The target is an SMI1/KNR4 family protein from Kosakonia.

Target sequence: MNTSLLQTTLDAFKTTHHLTFPERYTRFLAAQRDATEITTPEGDAIYLYAHGDLLERNDTYAIQQVEPEYLLIGQDGDVGYFIHGKSGNETIYRQDLGALGALPMEPAAESIDQLLA

Starting minibinder: SVHRRRLRALISDYIRFFKDRDPEQAELLRRIRDSPEVDSPDHMEILERVKRDHRRERRRERREQQ

This is the structural model for those sequences.
């Protein structure tokens, strides 16, 4: 049985954290070659991780210990960008990495596609 | 604590960004990260300035790449 590196990551999140990825975000990851940087209208940069970095980034920031239903998919300095891994919901959320667990996740885009537009 | 773990991870990311851009700032960040009281009020104030410096430097670099 051949398993892609992306599928290995998806399986690891499901097994380790009980999280599943929404369909548009999964499609984005499959098309992504390397980590992607996008520029906001204000001139800031959001660094979107490649699938091979997702487990390390979430473990490094201990995301699931404070927000067990979310996973970190990118960052702009100390602002994290997230998906909700329990609902199939495509919404991209954001929150200060220092405020996780204390402040609610804030919607930032309706989908990864909107965030990239 | 989980808060301090995340804060040290963030500081390590800033150190990586600044080590070749502003080595003195990277060294300050190393001292803060290695402090037992990494989240002291004084350190948090310095980190807010570092956040602003980081954003300013990234904006400058993008303008220069055009």
């Amino acid at each position: 049985m051949n398993t892609s590196l992306l599928q290995t990551t998806l399986d690891a999140f499901k097994t380790t954290h009980h999280l599943t990825f929404p369909e548009r975000y999964t499609r984005f990851l499959a098309a992504q070659r390397d980590a992607t940087e996008i520029t906001t209208p204000e001139g800031d940069a959001i660094y979107l991780y490649a699938h091979g970095d997702l487990l390390e980034r979430n473990d490094t920031y201990a995301i699931q210990q404070v927000e067990p239903e979310y996973l970190l998919i990118g960052q702009d300095g100390d602002v994290g960008y997230f998906i909700h891994g329990k609902s199939g919901n495509e919404t991209i959320y954001r929150q200060d990495l220092g405020a996780l667990g204390a402040l609610p996740m804030e919607p930032a885009a309706e989908s990864i596609d909107q965030l990239l537009a | 604590s989980v808060h301090r773990r995340r804060l040290r991870a963030l500081i390590s990311d800033y150190i990586r960004f600044f080590k070749d851009r502003d080595p003195e700032q990277a060294e300050l960040l190393r001292r803060i990260r290695d402090s037992p009281e990494v989240d002291s009020p004084d350190h948090m104030e310095i980190l807010e300035r570092v956040k602003r410096d980081h954003r300013r430097e990234r904006r400058r670099e993008r303008r220069e790449q055009q």

All structures and binding effects described here, however plausible, are computed predictions rather than measurements.

## Mutant 1

Q: In the starting binder, the first parent sequence, R6 contacts target Y61, L97 and L100, and L10 rests on target D78. Binder D13 bonds to target R57, Y61 and Q75, while binder R55 pairs with target D44 and D76. What does R6->F/L10->Y/D13->Y/R55->K do?

A: Predicted binding is reduced, and no reliable bound structure emerges. Added bulk or the loss of D13's polar bonds could be responsible, but the substitutions cannot be separated.

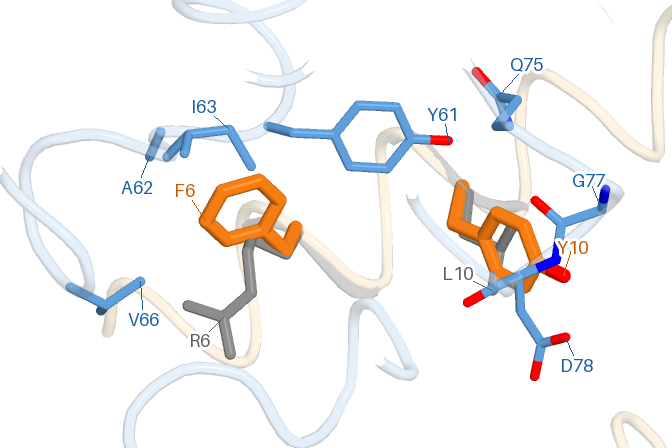
R6->F/L10->Y overlaid on the parent's pose near target Y61 and D78, with old side chains gray, new ones orange and target residues blue. Only one of the repeated predictions is pictured each time, with dashes for its possible hydrogen bonds; the description keeps to bonds found in a majority of the models.

## Mutant 2

Q: Binder H3 and H54 only graze target G98 and G77, respectively. How does H3->Q/H54->Q fare?

A: It is predicted to weaken binding, and the binder cannot be placed with confidence. Such faint original contacts do not explain the result.

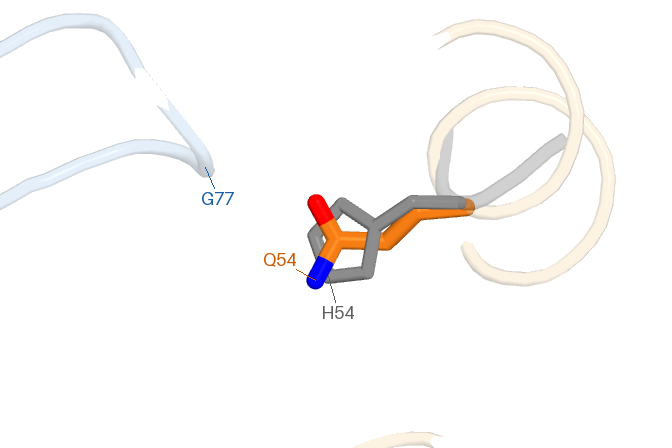
H54->Q beside target G77.

## Mutant 3

Q: Binder R6 and A9, in helix 1, both lie against target Y61, and A9 also meets target T60. In helix 3, binder R55 and R59 form salt bridges with target D44. What follows from R6->L/A9->I/R55->Q/R59->Y?

A: The set is predicted to be deleterious, with an uncertain binding mode. Removing positive charges opposite an acidic loop may contribute, as may crowding at binder position 9.

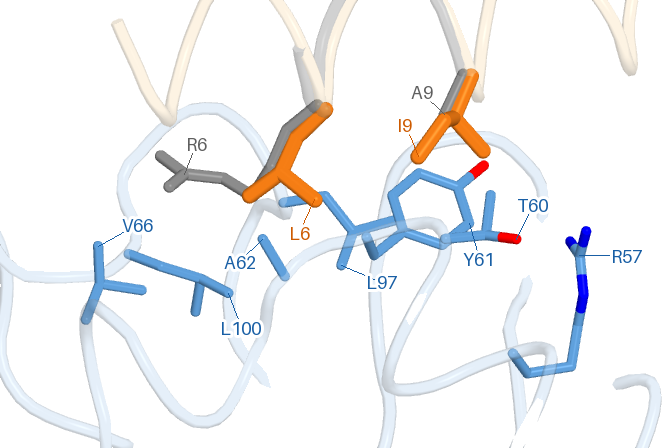
R6->L/A9->I overlaid on the parent's pose near target T60, Y61 and L100.

## Mutant 4

Q: Binder L10 sits against target D78. What is the effect of L10->Y alone?

A: Predicted affinity is lower, and there is no dependable model of the new contacts. Tyrosine may be too large or too polar for the space leucine fills.

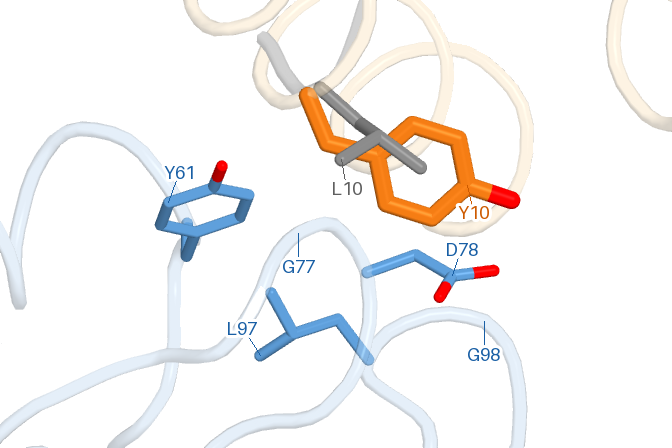
L10->Y among target Y61, D78 and L97.

## Mutant 5

Q: Binder H54 brushes target loop residue G77. What happens with H54->Y?

A: Predicted binding is improved, and this becomes the parent sequence. Binder Y54 and Y14 now both lie against target G77. Binder R55 leaves target D44, gaining a salt bridge to D78 and a hydrogen bond to the D76 backbone. Glycine leaves its backbone exposed, and the larger ring probably covers it better.

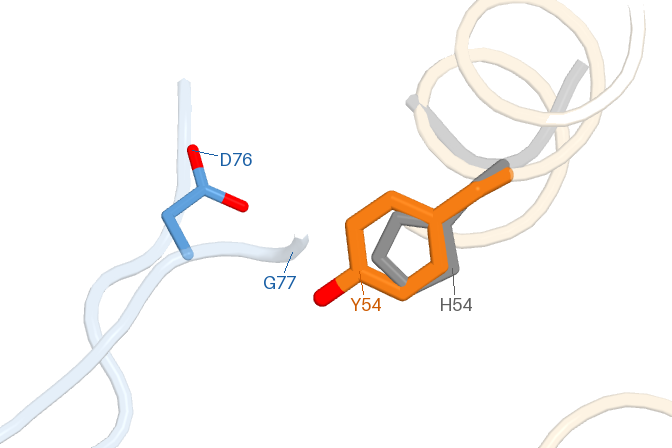
H54->Y next to target D76 and G77.

## Mutant 6

Q: Binder R59 forms a salt bridge with target D44. What does R59->G do?

A: It is predicted to be roughly neutral and is not kept. Glycine makes no lasting target contact, so the bridge appears to add little, as is common for ion pairs exposed to water.

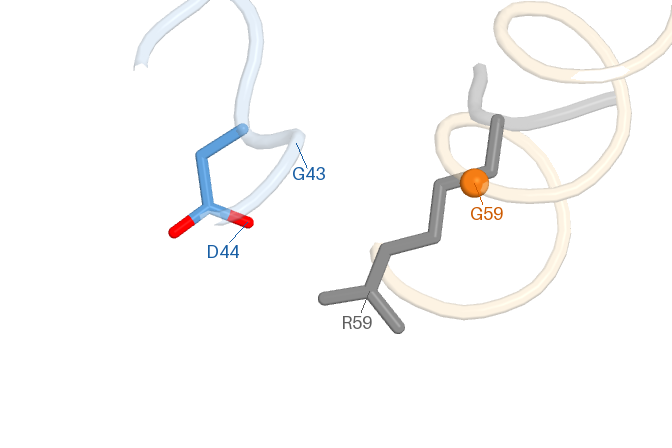
R59->G near target G43 and D44.

## Mutant 7

Q: Binder R55 pairs with target D76 and D78 and hydrogen-bonds to the D76 backbone. How does R55->Y fare?

A: It is predicted to be severely damaging, and no convincing complex is found. Arginine can spread its charge and hydrogen bonds across neighbouring acids. Neutral tyrosine cannot, which likely accounts for the loss.

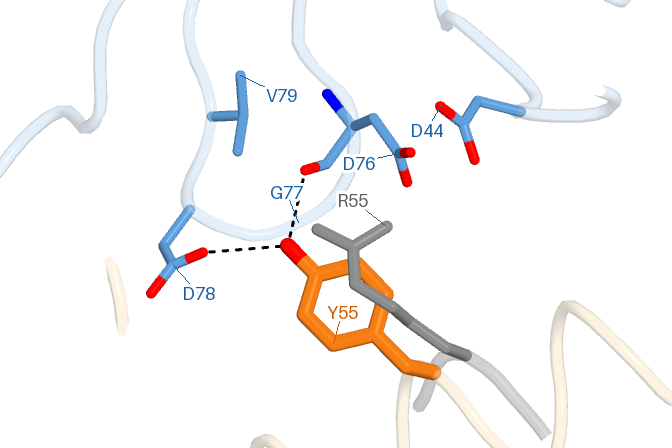
R55->Y facing target D44, D76 and D78.

## Mutant 8

Q: Binder R6 lies along target Y61 and L100 and bonds to the L97 and L100 backbone. Binder R62 contacts target D44 and bonds to the G43 backbone. What comes of R6->V/R62->K?

A: Predicted affinity is much higher, and both substitutions enter the parent sequence. Binder V6 keeps the contact with target Y61, while binder K62 only skims target T39 and G43. A compact nonpolar group may suit the Y61 ring, but the contacts alone do not explain the gain, and neither substitution is tested singly.

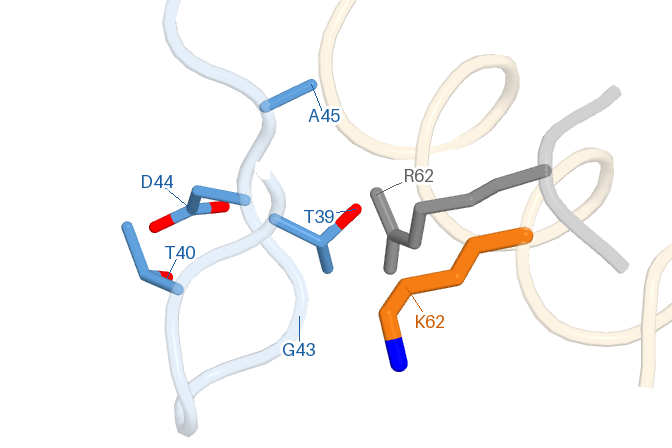
R62->K near target T39, G43 and D44.

## Mutant 9

Q: Binder V2 lightly touches target A62, Q65 and V66, and binder R5 pairs with target D59. Binder D13 bonds to target R57, Y61 and Q75, while binder K62 grazes target T39 and G43. What does V2->E/R5->E/D13->Q/K62->R do?

A: Predicted binding is sharply reduced, leaving the pose unresolved. Glutamine cannot form a salt bridge with target R57, and binder E5 may repel target D59, though no single cause is established.

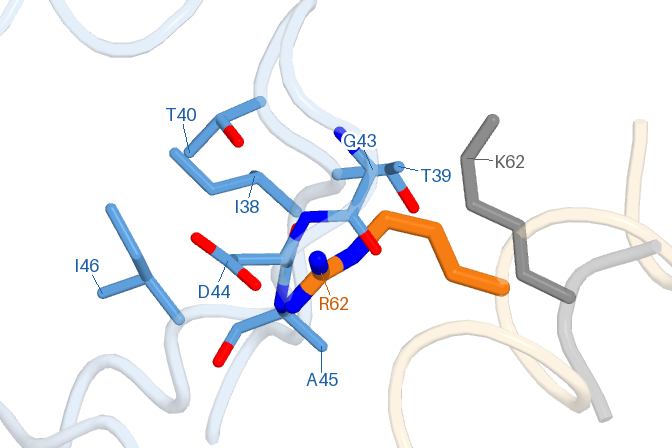
K62->R overlaid on the parent's pose near target T39, G43 and D44.

## Mutant 10

Q: Binder V6 rests on target Y61, and binder A9 on target T60 and Y61. What is the effect of V6->R/A9->R?

A: The pair is predicted to weaken binding greatly, and its placement is unreliable. Arginine at position 9 may crowd the target helix and repel its R57. Restoring binder R6 may also undo some of the gain of mutant 8.

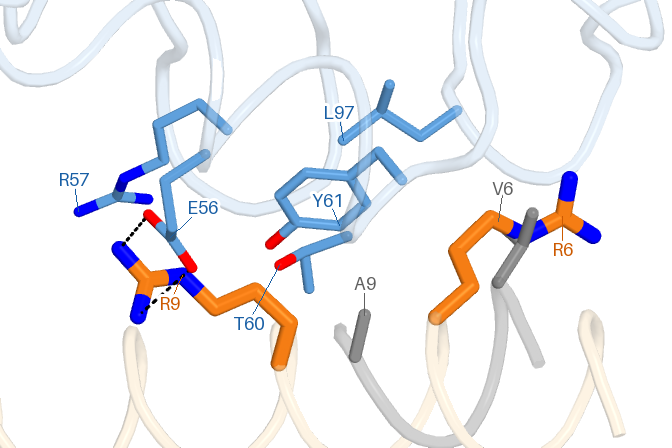
V6->R/A9->R opposite target R57, T60 and Y61.

## Mutant 11

Q: Binder Y54 covers target G77 and, in the current parent sequence, hydrogen-bonds to target D76 and the G77 backbone. What happens with Y54->S?

A: Predicted affinity is far lower. Serine has no persistent contact, and binder R58 loses its salt bridge to target E37. A hydroxyl alone seems insufficient without the ring's reach and surface.

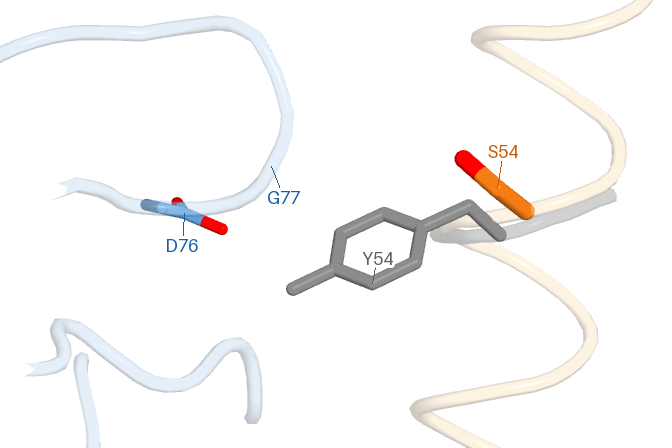
Y54->S beside target D76 and G77.

## Mutant 12

Q: Binder H3 now has no stable target contact, while binder Y14 lies on target G77 and bonds to the D78 backbone. How does H3->F/Y14->F fare?

A: It is predicted to be beneficial, and both substitutions are carried forward. Binder F3 just reaches target G98, and binder F14 stays on target G77 without the hydrogen bond. The ring therefore seems to matter more than the hydroxyl at position 14, although either substitution could supply the gain.

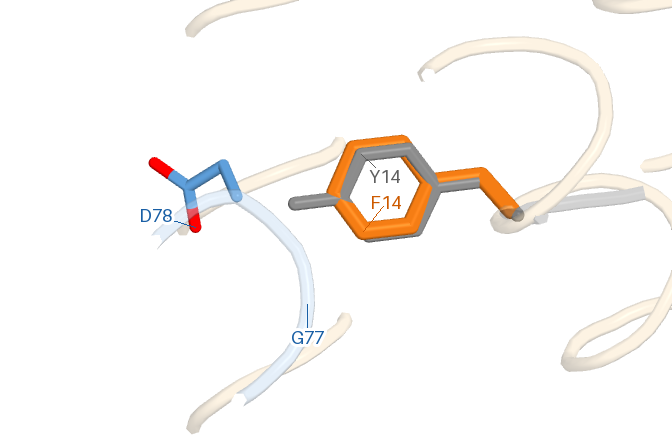
Y14->F against target G77 and D78.

## Mutant 13

Q: Binder R58 forms a salt bridge with target E37. What does R58->K do?

A: Predicted binding is essentially unchanged, so the parent sequence stays. Lysine keeps the bridge, and binder K62 gains a hydrogen bond to the target G43 backbone. Either positive side chain appears adequate at position 58.

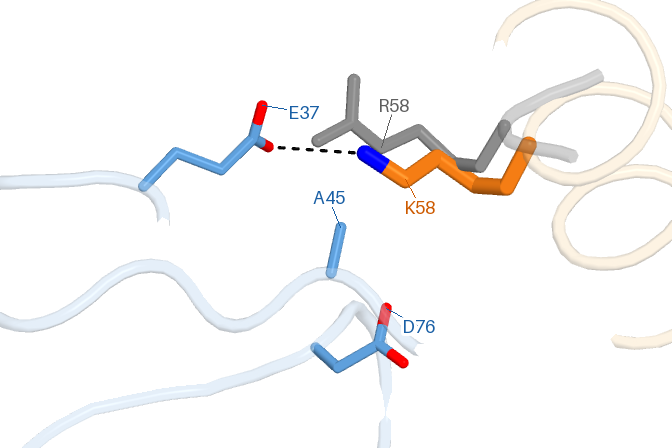
R58->K near target E37 and A45.

## Mutant 14

Q: Binder D42 makes no regular contact with the target, and binder R58 pairs with target E37. What comes of D42->E/R58->K?

A: The pair is predicted to be tolerated, without clear gain, and is not adopted. Binder E42 still has no partner, and K58 holds the bridge. Binder K62 trades target T39 for the G43 backbone, and binder R59 releases target D44. Both substitutions conserve charge, and the contacts that shift are probably minor.

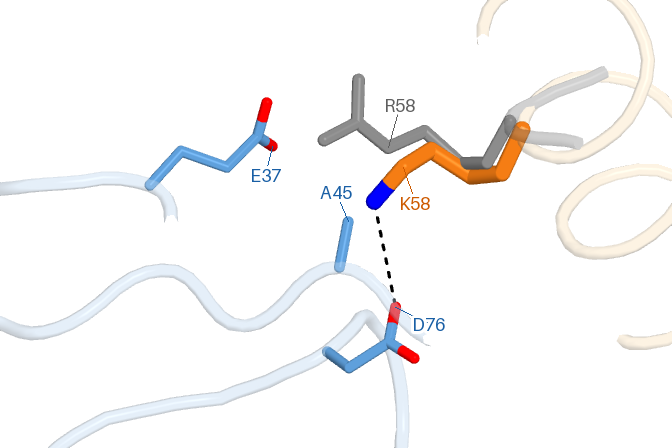
R58->K with target E37, A45 and D76.

## Mutant 15

Q: Binder F14 and Y54 lie against target G77, binder R55 pairs with target D76 and D78, and binder R59 with target D44. What is the effect of F14->S/Y54->A/R55->H/R59->K?

A: It is predicted to be strongly deleterious, with no trustworthy bound arrangement. The likely cause is the loss of both ring packing and charge pairing around target D76 to D78, consistent with mutants 7 and 11.

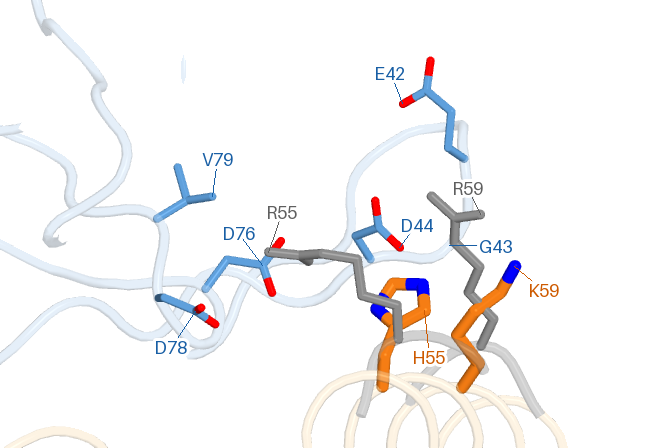
R55->H/R59->K near target D44, D76 and D78.

## Mutant 16

Q: Binder V2 skims target A62, Q65 and V66, and binder R5 bonds to target D59 and rests on A62. Binder I11 has no lasting target contact, and binder R58 pairs with target E37. What does V2->I/R5->A/I11->F/R58->K do?

A: It is predicted to strengthen binding, and all four substitutions are kept. Binder I2 settles against target Q65, and binder K58 retains target E37, while binder A5 and F11 make no steady contact. Binder A9 gains a backbone hydrogen bond to target Y61, and binder L10 now meets target Y61 and L97. Binder R59 loses its bridge to target D44, and binder K62 its packing against target T39. Helix 1 may sit more snugly, but no one substitution can be credited, and R58->K alone is predicted to be neutral.

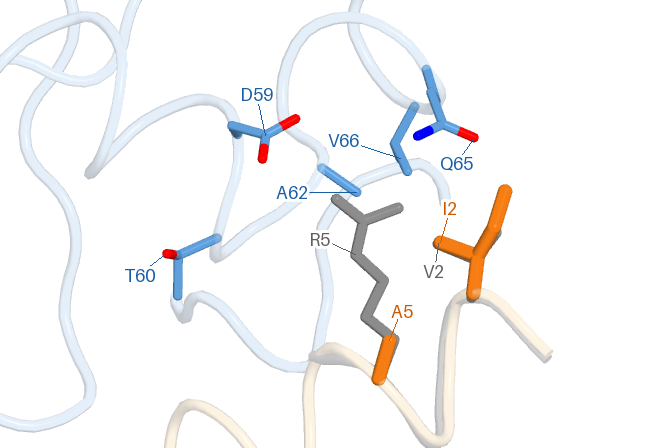
V2->I/R5->A near target D59, A62 and Q65.

## The final design

Mutant 16 is the best design overall, with a confidently modelled interface and much higher predicted affinity than the start. It carries V2->I/H3->F/R5->A/R6->V/I11->F/Y14->F/H54->Y/R58->K/R62->K.

Final sequence: SIFRAVLRALFSDFIRFFKDRDPEQAELLRRIRDSPEVDSPDHMEILERVKRDYRREKRREKREQQ

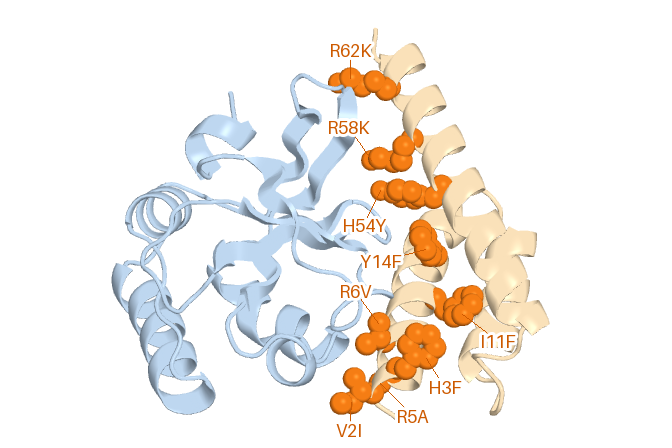
The whole final complex, with the target pale blue, the binder pale orange and side chains that differ from the start as orange spheres.

## What this target wants

Around target D76, G77 and D78, the predictions favor aromatic rings over the glycine and positive charges beside the acids. Single substitutions give the clearest support to binder Y54 and R55, which are joined there by binder F14 and K51. Either lysine or arginine at binder position 58 serves target E37.

Along the target surface from R57 to Q65, they favor modest nonpolar side chains in binder helix 1: I2, V6, A9 and L10. Binder D13 supplies an acid for target R57 and hydrogen bonds to target Y61 and Q75. Apart from L10, these preferences rest on modelled contacts and combined substitutions, so they are less certain.

The predictions argue against shrinking binder Y54, replacing R55 or putting tyrosine at position 10 and, more tentatively, against enlarging A9 or removing the charge of D13. The polar contacts of the starting arginines at binder positions 5, 6, 59 and 62 appear dispensable.